# An antibody Fv against an anti-sigma factor antagonist

The surface this antibody covered was mainly a run of beta strands, bordered by loops and a helix, on an anti-sigma factor antagonist from Pseudonocardiaceae. Nothing was measured in a lab: every structure and outcome was computed.

Target sequence: MNFEAYLGFNGRTGTVYLTGELDATTAPVFRSLVEQAAERPLDRLVLDMTGLRALSSAGVRWLAFAQQKLPPTASIIVVGASAEVVATIRLAGFDQAITIADRGGAQS

Starting heavy and light chains: VH: EVQLQESGPGLVKPSETLSLTCTVSGFSVRSGVVSWVRQPPGKGLEWLGVMFSEYFQNYNSVFKSRLTISKDNSKNQVSLKLSSVTAADTAVYYCARFKLNGRYLDYWGQGTLVTVSS VL: DIVLTQSPDSLAVSLGERATINCRASESLLLGIYTYLHWFQQKPGQPPKLLIYRASTRASGIPDRFSGSGSRTDFTLTISSLQAEDVAVYYCHQGKKLPGTFGGGTKVEIK

A model of the two together, with the target as the first chain:
């Protein structure tokens, strides 16, 4: 399963679009983009998980990396994540450290 | 097999909005990504923008305020709107699949010429 | 934005001879372990066609006479033995950063 990540900026907000599966083996692209985001002043980093099919338990470590690398004043916001991905983030205890929005499009 | 087809008016008046639709088959625009590129007559390729999701779009900064890309998942279409057009916006407009793995444009539509003229 | 500068603007090459096209990027196109420089061929009246992706990998169906090389900022597209059907404009394109950008193009003609 191939992972890709894409970084864009709008003012002091960075957005990373994530696709595929984030795990221990796909890290170099994500790490590089987080490092690039950390080089400039940001208020927020949005992790767009709309295309992310899976987040492994090892992959959750990369959310911690993003939190560690960014300034303490920057917030991390997860958008578009599937229910399964949201559950993985919450079980790892990151739901208090980052803001999670429901995946778009699904509302019963 | 992947196919993309641009459609829309071939003639647009200055100051109006150019509106094009890319109809896609062979992959879903819900999870797949389409980029728009244009080529003025006799000139090179100019990247316009891409829509990854409702949360993330990216546009060439030259057009950022005038350019909107949107998806219609039920029709499997990606639309382009360019507002306040001038003669400089006369070009062939292409839609192309942005291959997420590898970051390249692997399949292109045939293109549609849009002329901006009074 | 990453600027791509192609050279030459046009090139005339005899049939069967080597054609060499250069593309220089304003910054390194390395991201992680891949280099995101791509090459396209565009024949008159046709859309662009992908030739080479990630600097050196030929796209499906592309003849062996096309090859890509280079690293970081300096890249080359080589046509080892030019054929009549290779008359076209060639573009480099980078996928490292958004917005994606194209080089200005190199027109290849038969001498």
């Amino acid at each position: 399963m191939n992972f890709e990540a894409y970084l864009g900026f709008n003012g002091r907000t960075g957005t990373v679009y994530l696709t595929g599966e984030l795990d221990a083996t796909t890290a170099p692209v994500f790490r590089s983009l987080v490092e690039q985001a950390a080089e400039r002043p940001l208020d927020r980093l949005v992790l767009d998980m709309t295309g992310l099919r899976a987040l492994s338990s090892a992959g959750v470590r990369w959310l911690a990396f993003a939190q560690q690398k960014l300034p303490p004043t920057a917030s991390i916001i997860v958008v578009g994540a599937s229910a399964e991905v949201v559950a993985t983030i919450r079980l790892a205890g990151f739901d208090q450290a980052i803001t999670i929005a429901d995946r778009g499009g699904a509302q019963s | 097999e992947v196919q993309l087809q641009e459609s829309g008016p071939g003639l647009v008046k200055p100051s109006e909005t150019l509106s094009l639709t890319c109809t896609v088959s062979g992959f879903s625009v819900r999870s797949g990504v389409v980029s728009w590129v244009r080529q003025p007559p006799g000139k090179g390729l100019e990247w316009l923008g891409v829509m990854f999701s409702e949360y993330f779009q990216n546009y060439n900064s030259v057009f950022k305020s005038r350019l909107t890309i949107s998806k219609d998942n039920s029709k499997n279409q990606v639309s382009l709107k360019l507002s306040s057009v001038t003669a400089a916006d006369t070009a062939v407009y292409y839609c192309a699949r942005f291959k997420l793995n590898g970051r390249y444009l692997d399949y292109w539509g045939q293109g549609t010429l849009v002329t901006v003229s009074s | 934005d990453i600027v791509l500068t192609q050279s030459p603007d046009s090139l005339a090459v005899s049939l069967g001879e080597r054609a060499t096209i250069n593309c220089r990027a304003s910054e390194s196109l390395l991201l992680g372990i891949y280099t995101y420089l791509h090459w396209f061929q565009q024949k008159p009246g046709q859309p662009p066609k992908l030739l080479i992706y990630r600097a050196s990998t030929r796209a499906s169906g592309i003849p062996d006479r096309f090859s890509g090389s280079g690293s970081r900022t300096d890249f080359t597209l080589t046509i080892s033995s030019l054929q009549a059907e290779d008359v076209a404009v060639y573009y480099c394109h980078q996928g490292k950063k958004l917005p994606g950008t194209f080089g200005g193009g190199t027109k290849v003609e038969i001498k």

Numbering ran sequentially along each chain, without an antibody scheme. At the start, heavy loops CDR-H2 and CDR-H3 met around target Tyr6, with CDR-H2 extending over Tyr17 toward Asp48. Each round modified the baseline, the best design so far.

## 1. Heavy Leu100Met

Taken on its own, heavy Leu100Met appeared to disfavor predicted binding. In CDR-H3, the leucine had rested against target Tyr6 and hydrogen-bonded to it through its backbone. The methionine variant could not be placed with confidence, perhaps because a flexible, unbranched chain supported the loop less well.

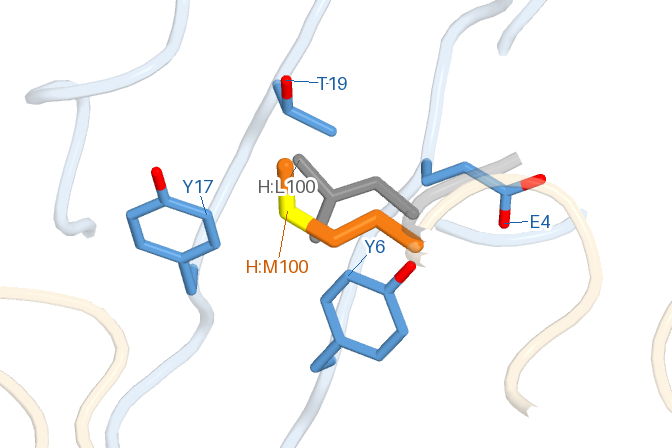
Heavy Leu100Met near target Glu4, Tyr6, Tyr17 and Thr19, with the old side chain gray, the new one orange and the target's residues blue. The close-ups each come from a single predicted structure, whose polar contacts are dashed; only those that persist from model to model count as bonds in the text.

## 2. Heavy Phe56Arg

The predicted effect of heavy Phe56Arg on binding was strongly negative. This CDR-H2 ring had covered target Tyr6, Gly8, Thr15 and Tyr17, and no reliable pose emerged without it. A charged, flexible arginine was probably a poor cover for that uncharged patch.

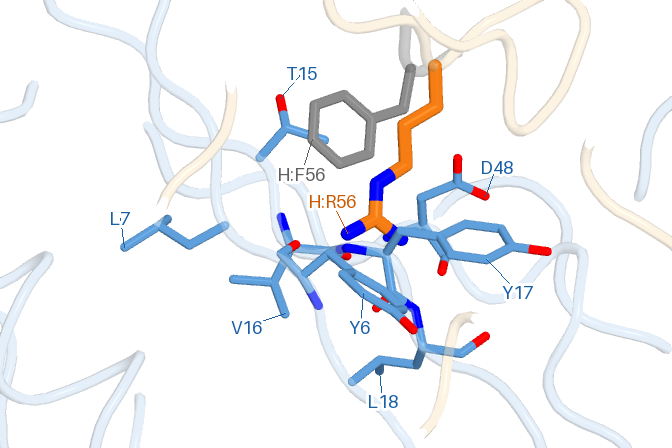
Heavy Phe56Arg laid onto the earlier pose, near target Tyr6, Thr15, Tyr17 and Asp48.

## 3. Heavy Arg103Ile

Predicted binding by the heavy Arg103Ile variant surpassed that of the baseline, and it took over that role. Isoleucine kept this CDR-H3 position against target Tyr6 but gave up a hydrogen bond to the Ala5 backbone. Heavy Phe98 lost touch with Tyr6, while heavy Lys99 gained a salt bridge to target Glu4. The benefit may have come from the loop resettling.

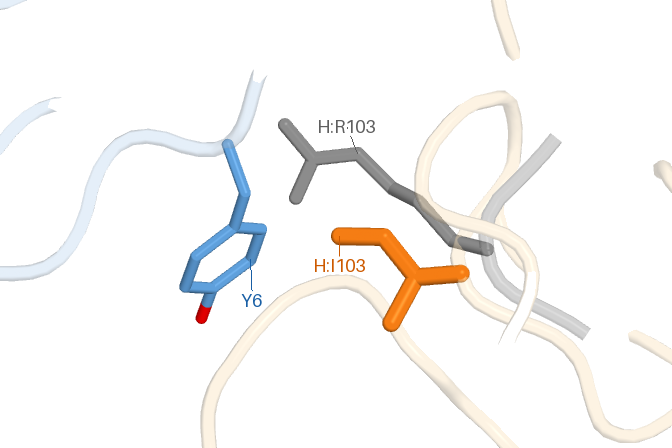
Heavy Arg103Ile beside target Tyr6, with the old binder laid onto the new pose.

## 4. Heavy Phe56Thr

In the heavy Phe56Thr mutant, predicted binding was greatly diminished. The phenylalanine had spanned target Tyr6, Thr15 and Tyr17, and threonine left the pose uncertain. With both a long and a short polar substitute faring badly, the broad nonpolar ring seemed to be what mattered.

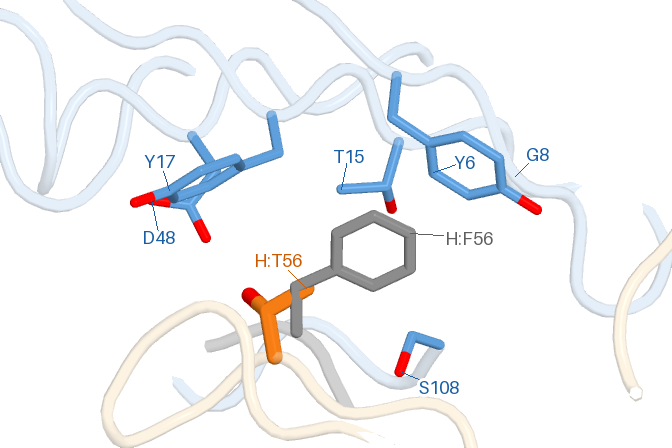
Heavy Phe56Thr laid onto the earlier pose, near target Tyr6, Gly8, Thr15 and Tyr17.

## 5. Heavy Leu100Phe

Heavy Leu100Phe seemed to hurt predicted binding badly. By now the leucine nestled among target Glu4, Ala5, Tyr6 and Tyr17, and the variant yielded no dependable complex. Since methionine had also fallen short, the site apparently called for leucine's shape as well as its hydrophobicity.

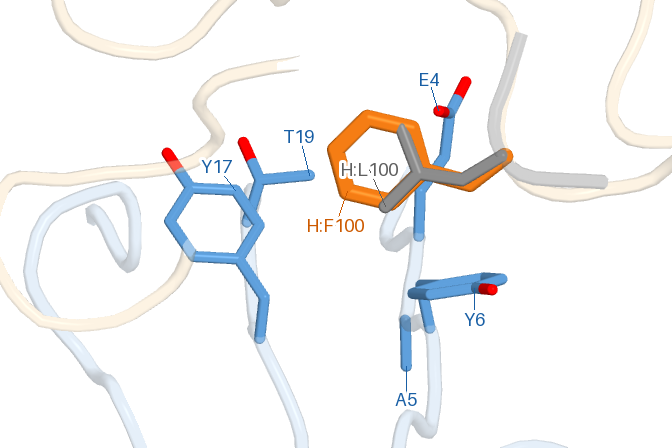
Heavy Leu100Phe among target Glu4, Ala5, Tyr6, Tyr17 and Thr19.

## 6. Heavy Phe52Asp/Ser53Asn

Introduced into the baseline, heavy Phe52Asp/Ser53Asn produced a large loss in predicted binding. In CDR-H2, Phe52 had leaned on target Tyr6 and Tyr17, while Ser53 had hydrogen-bonded to Asp48 and touched Thr50. The variant's placement was unreliable. Trading a ring for a charge, or enlarging the serine, could each have been responsible.

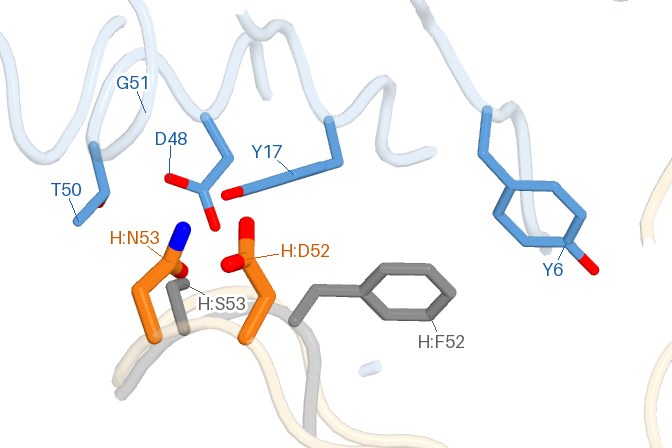
Heavy Phe52Asp/Ser53Asn laid onto the earlier pose, near target Tyr6, Tyr17, Asp48 and Thr50.

## 7. Heavy Ser31Ile

By itself, heavy Ser31Ile appeared neutral for predicted binding, so the baseline stood. This CDR-H1 residue's backbone hydrogen bond moved from target Thr19 to Tyr17. A contact made through the main chain plausibly cared little about the side chain.

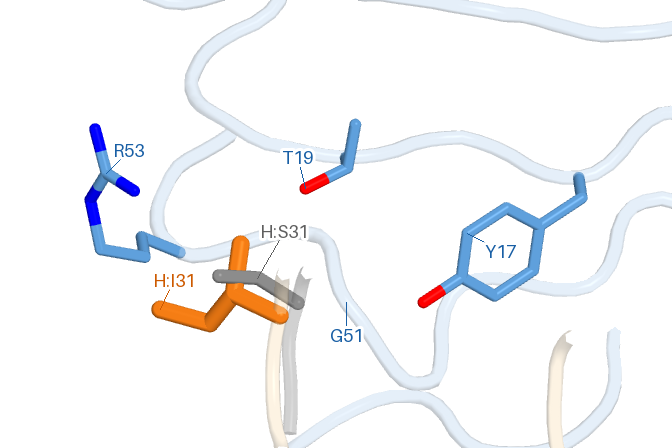
Heavy Ser31Ile near target Tyr17, Thr19, Gly51 and Arg53.

## 8. Heavy Ser31Thr

The effect of heavy Ser31Thr on computed binding was neutral, and serine stayed. The backbone bond again shifted from target Thr19 to Tyr17, and threonine also touched Gly51. That extra contact brought no evident benefit, reinforcing the impression of a tolerant position.

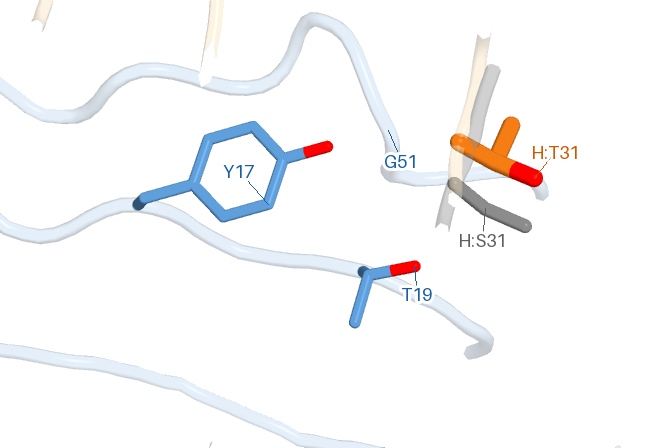
Heavy Ser31Thr near target Tyr17, Thr19 and Gly51.

## 9. Light Leu31Thr/Leu98Glu

Modelled binding by the light Leu31Thr/Leu98Glu variant exceeded the baseline's, and both replacements were carried forward. In CDR-L1, threonine only grazed target Gln36, where leucine had made fuller contact. In CDR-L3, glutamate turned a nonpolar contact with target Tyr6 into a hydrogen bond, as suits a tyrosine hydroxyl.

Heavy Asn58 also gained a hydrogen bond to Tyr6, heavy Phe98 returned to that residue, and heavy Asn101 reached target Val29. This round alone could not divide the credit between the replacements.

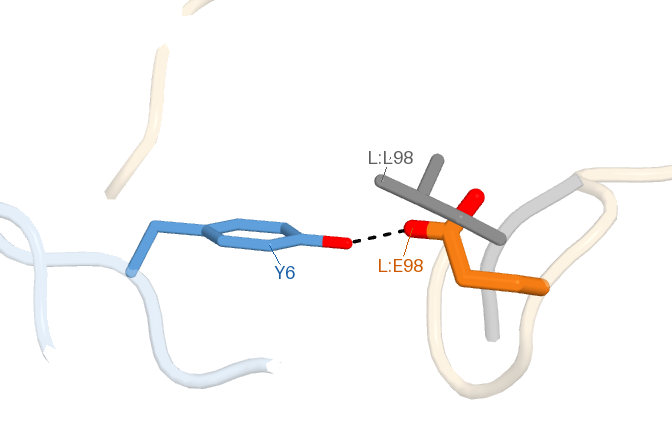
Light Leu98Glu beside target Tyr6.

## 10. Heavy Phe56Ser/Leu100Arg

The double mutant heavy Phe56Ser/Leu100Arg had sharply diminished predicted binding and no trustworthy pose. It removed the ring covering target Tyr6, Gly8, Thr15 and Tyr17, along with the leucine that sat among Glu4, Ala5, Tyr6 and Tyr17 and bonded to Glu4 through its backbone. Both positions had already proved sensitive, so either change might have sufficed.

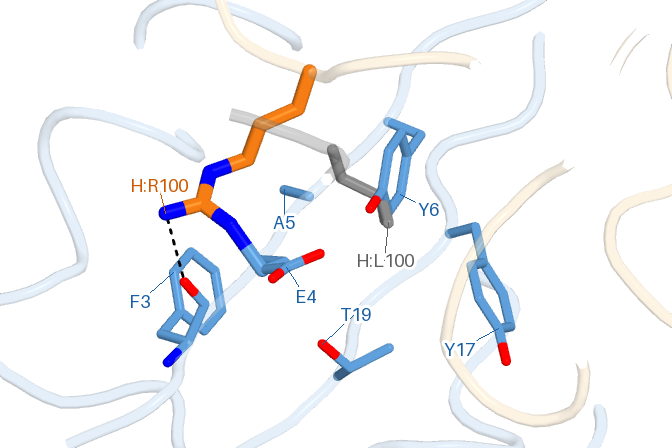
Heavy Leu100Arg near target Phe3, Glu4, Ala5, Tyr6, Tyr17 and Thr19.

## 11. Heavy Ile103Arg

Heavy Ile103Arg seemed to help predicted binding and became part of the baseline. The restored arginine still lay against target Tyr6, but now hydrogen-bonded to the backbone of Leu7, where originally it had reached Ala5. Light Ile33 also gained contact with target Pro28. This undid round 3, suggesting that the better residue here depended on its surroundings, which the light replacements had since altered.

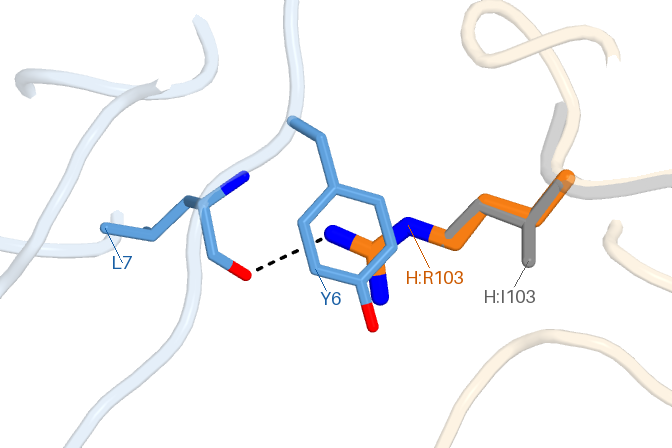
Heavy Ile103Arg beside target Tyr6 and Leu7.

## 12. Heavy Arg103Phe/light Ile33Leu

Introduced together, heavy Arg103Phe/light Ile33Leu produced a steep loss in predicted binding. Phenylalanine kept contact with target Tyr6 but could not hydrogen-bond to Leu7. The CDR-L1 leucine held on to Val29 and Ser32 of the target helix but lost Pro28.

Elsewhere, heavy Phe56 left target Gly8, and heavy Asn101 lost both its backbone bond to Glu4 and its contact with Val29. The interface seemed to loosen broadly, though neither replacement could be blamed individually.

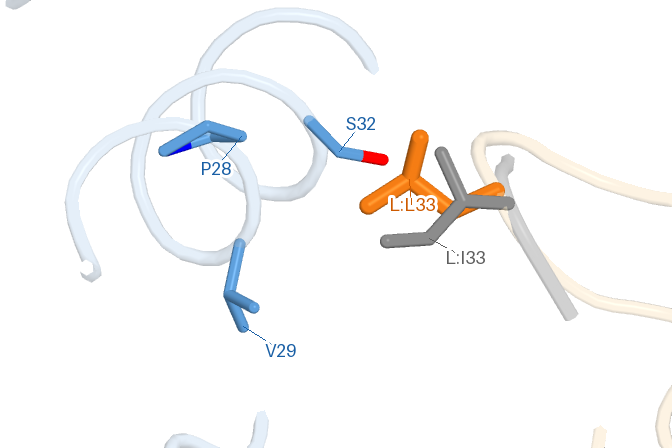
Light Ile33Leu near target Pro28, Val29 and Ser32.

## 13. Light Thr31Leu

Taken alone, light Thr31Leu appeared to leave predicted binding about the same, and threonine remained. Leucine restored the fuller contact with target Gln36, to no clear effect. This pointed to light Glu98 as the likelier source of the gain in round 9, although heavy position 103 had changed in between.

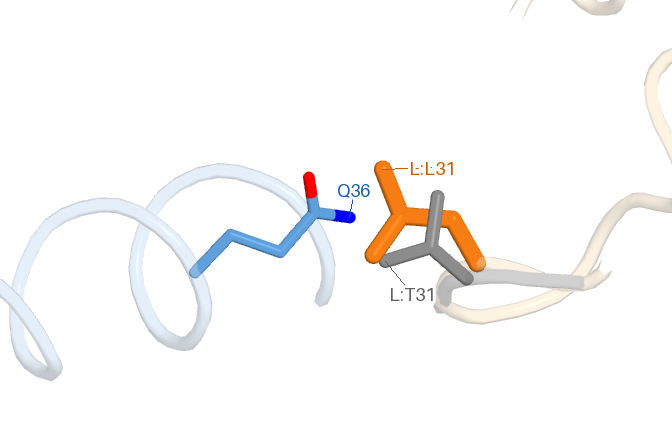
Light Thr31Leu beside target Gln36.

## 14. Heavy Leu100Pro

The effect of heavy Leu100Pro on predicted binding was negative. Proline still touched target Glu4 but lost the backbone hydrogen bond to it, along with contacts to Ala5, Tyr6 and Tyr17. Heavy Arg103 also lost its bond to target Leu7. Short, rigid and lacking a backbone NH, proline probably both underfilled the site and disturbed the loop.

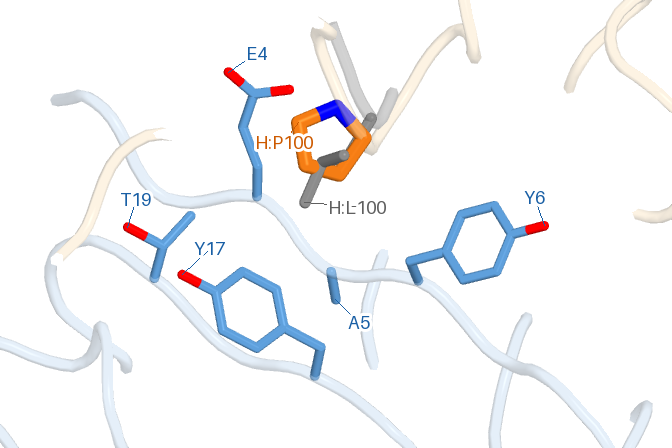
Heavy Leu100Pro near target Glu4, Ala5, Tyr6, Tyr17 and Thr19.

## 15. Heavy Ser53Asp

Predicted binding by the heavy Ser53Asp variant trailed far behind the baseline's. Serine had hydrogen-bonded to target Asp48 beside Thr50, whereas aspartate gave no credible pose. Swapping a small hydrogen-bond donor for a carboxylate probably set two negative charges against each other.

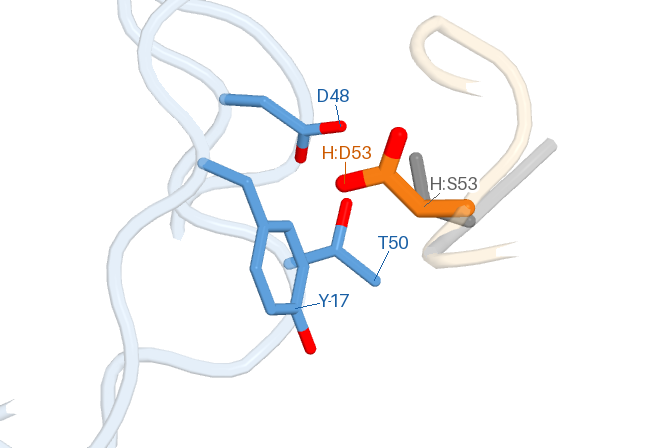
Heavy Ser53Asp laid onto the earlier pose, near target Tyr17, Asp48 and Thr50.

## What the predictions favored

The best design was the baseline from round 11, with a confidently modelled interface and far better predicted binding than the start. Because heavy position 103 had returned to arginine, it differed only by light Leu31Thr/Leu98Glu.

Final heavy and light chains: VH: EVQLQESGPGLVKPSETLSLTCTVSGFSVRSGVVSWVRQPPGKGLEWLGVMFSEYFQNYNSVFKSRLTISKDNSKNQVSLKLSSVTAADTAVYYCARFKLNGRYLDYWGQGTLVTVSS VL: DIVLTQSPDSLAVSLGERATINCRASESLLTGIYTYLHWFQQKPGQPPKLLIYRASTRASGIPDRFSGSGSRTDFTLTISSLQAEDVAVYYCHQGKKEPGTFGGGTKVEIK

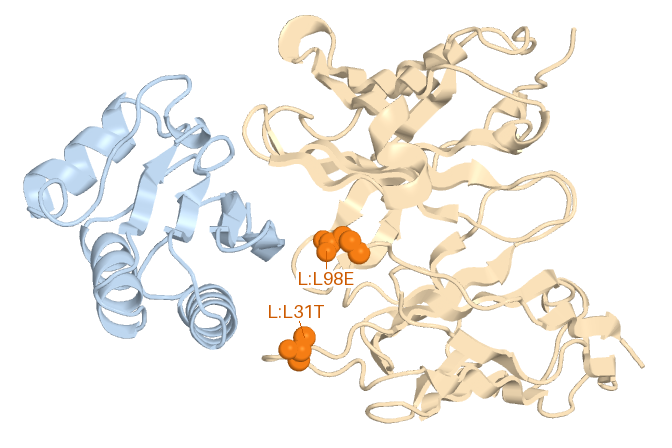
The final complex, with the target pale blue, the binder pale orange and side chains that differ from the start as orange spheres.

The predictions favored surrounding target Tyr6 and Tyr17 with well-fitted nonpolar side chains: an aromatic ring at heavy 56, leucine at heavy 100 and probably the ring of heavy Phe52, which was never replaced alone. Heavy Phe98 added further cover on Tyr6.

Polar partners completed the site. Light Glu98 and heavy Asn58 hydrogen-bonded to target Tyr6, heavy Lys99 paired with Glu4, and the small hydroxyl of heavy Ser53 met Asp48. With the new light chain in place, arginine was preferred at heavy 103, where it reached the target's Leu7 backbone. Heavy Tyr55, heavy Asn101 and light Ile33 also made contacts, but their individual worth went untested.

Heavy 31 and light 31 tolerated the replacements tried. What the predictions argued against was a polar substitute at heavy 56, a differently shaped side chain at heavy 100, and a negative charge facing target Asp48.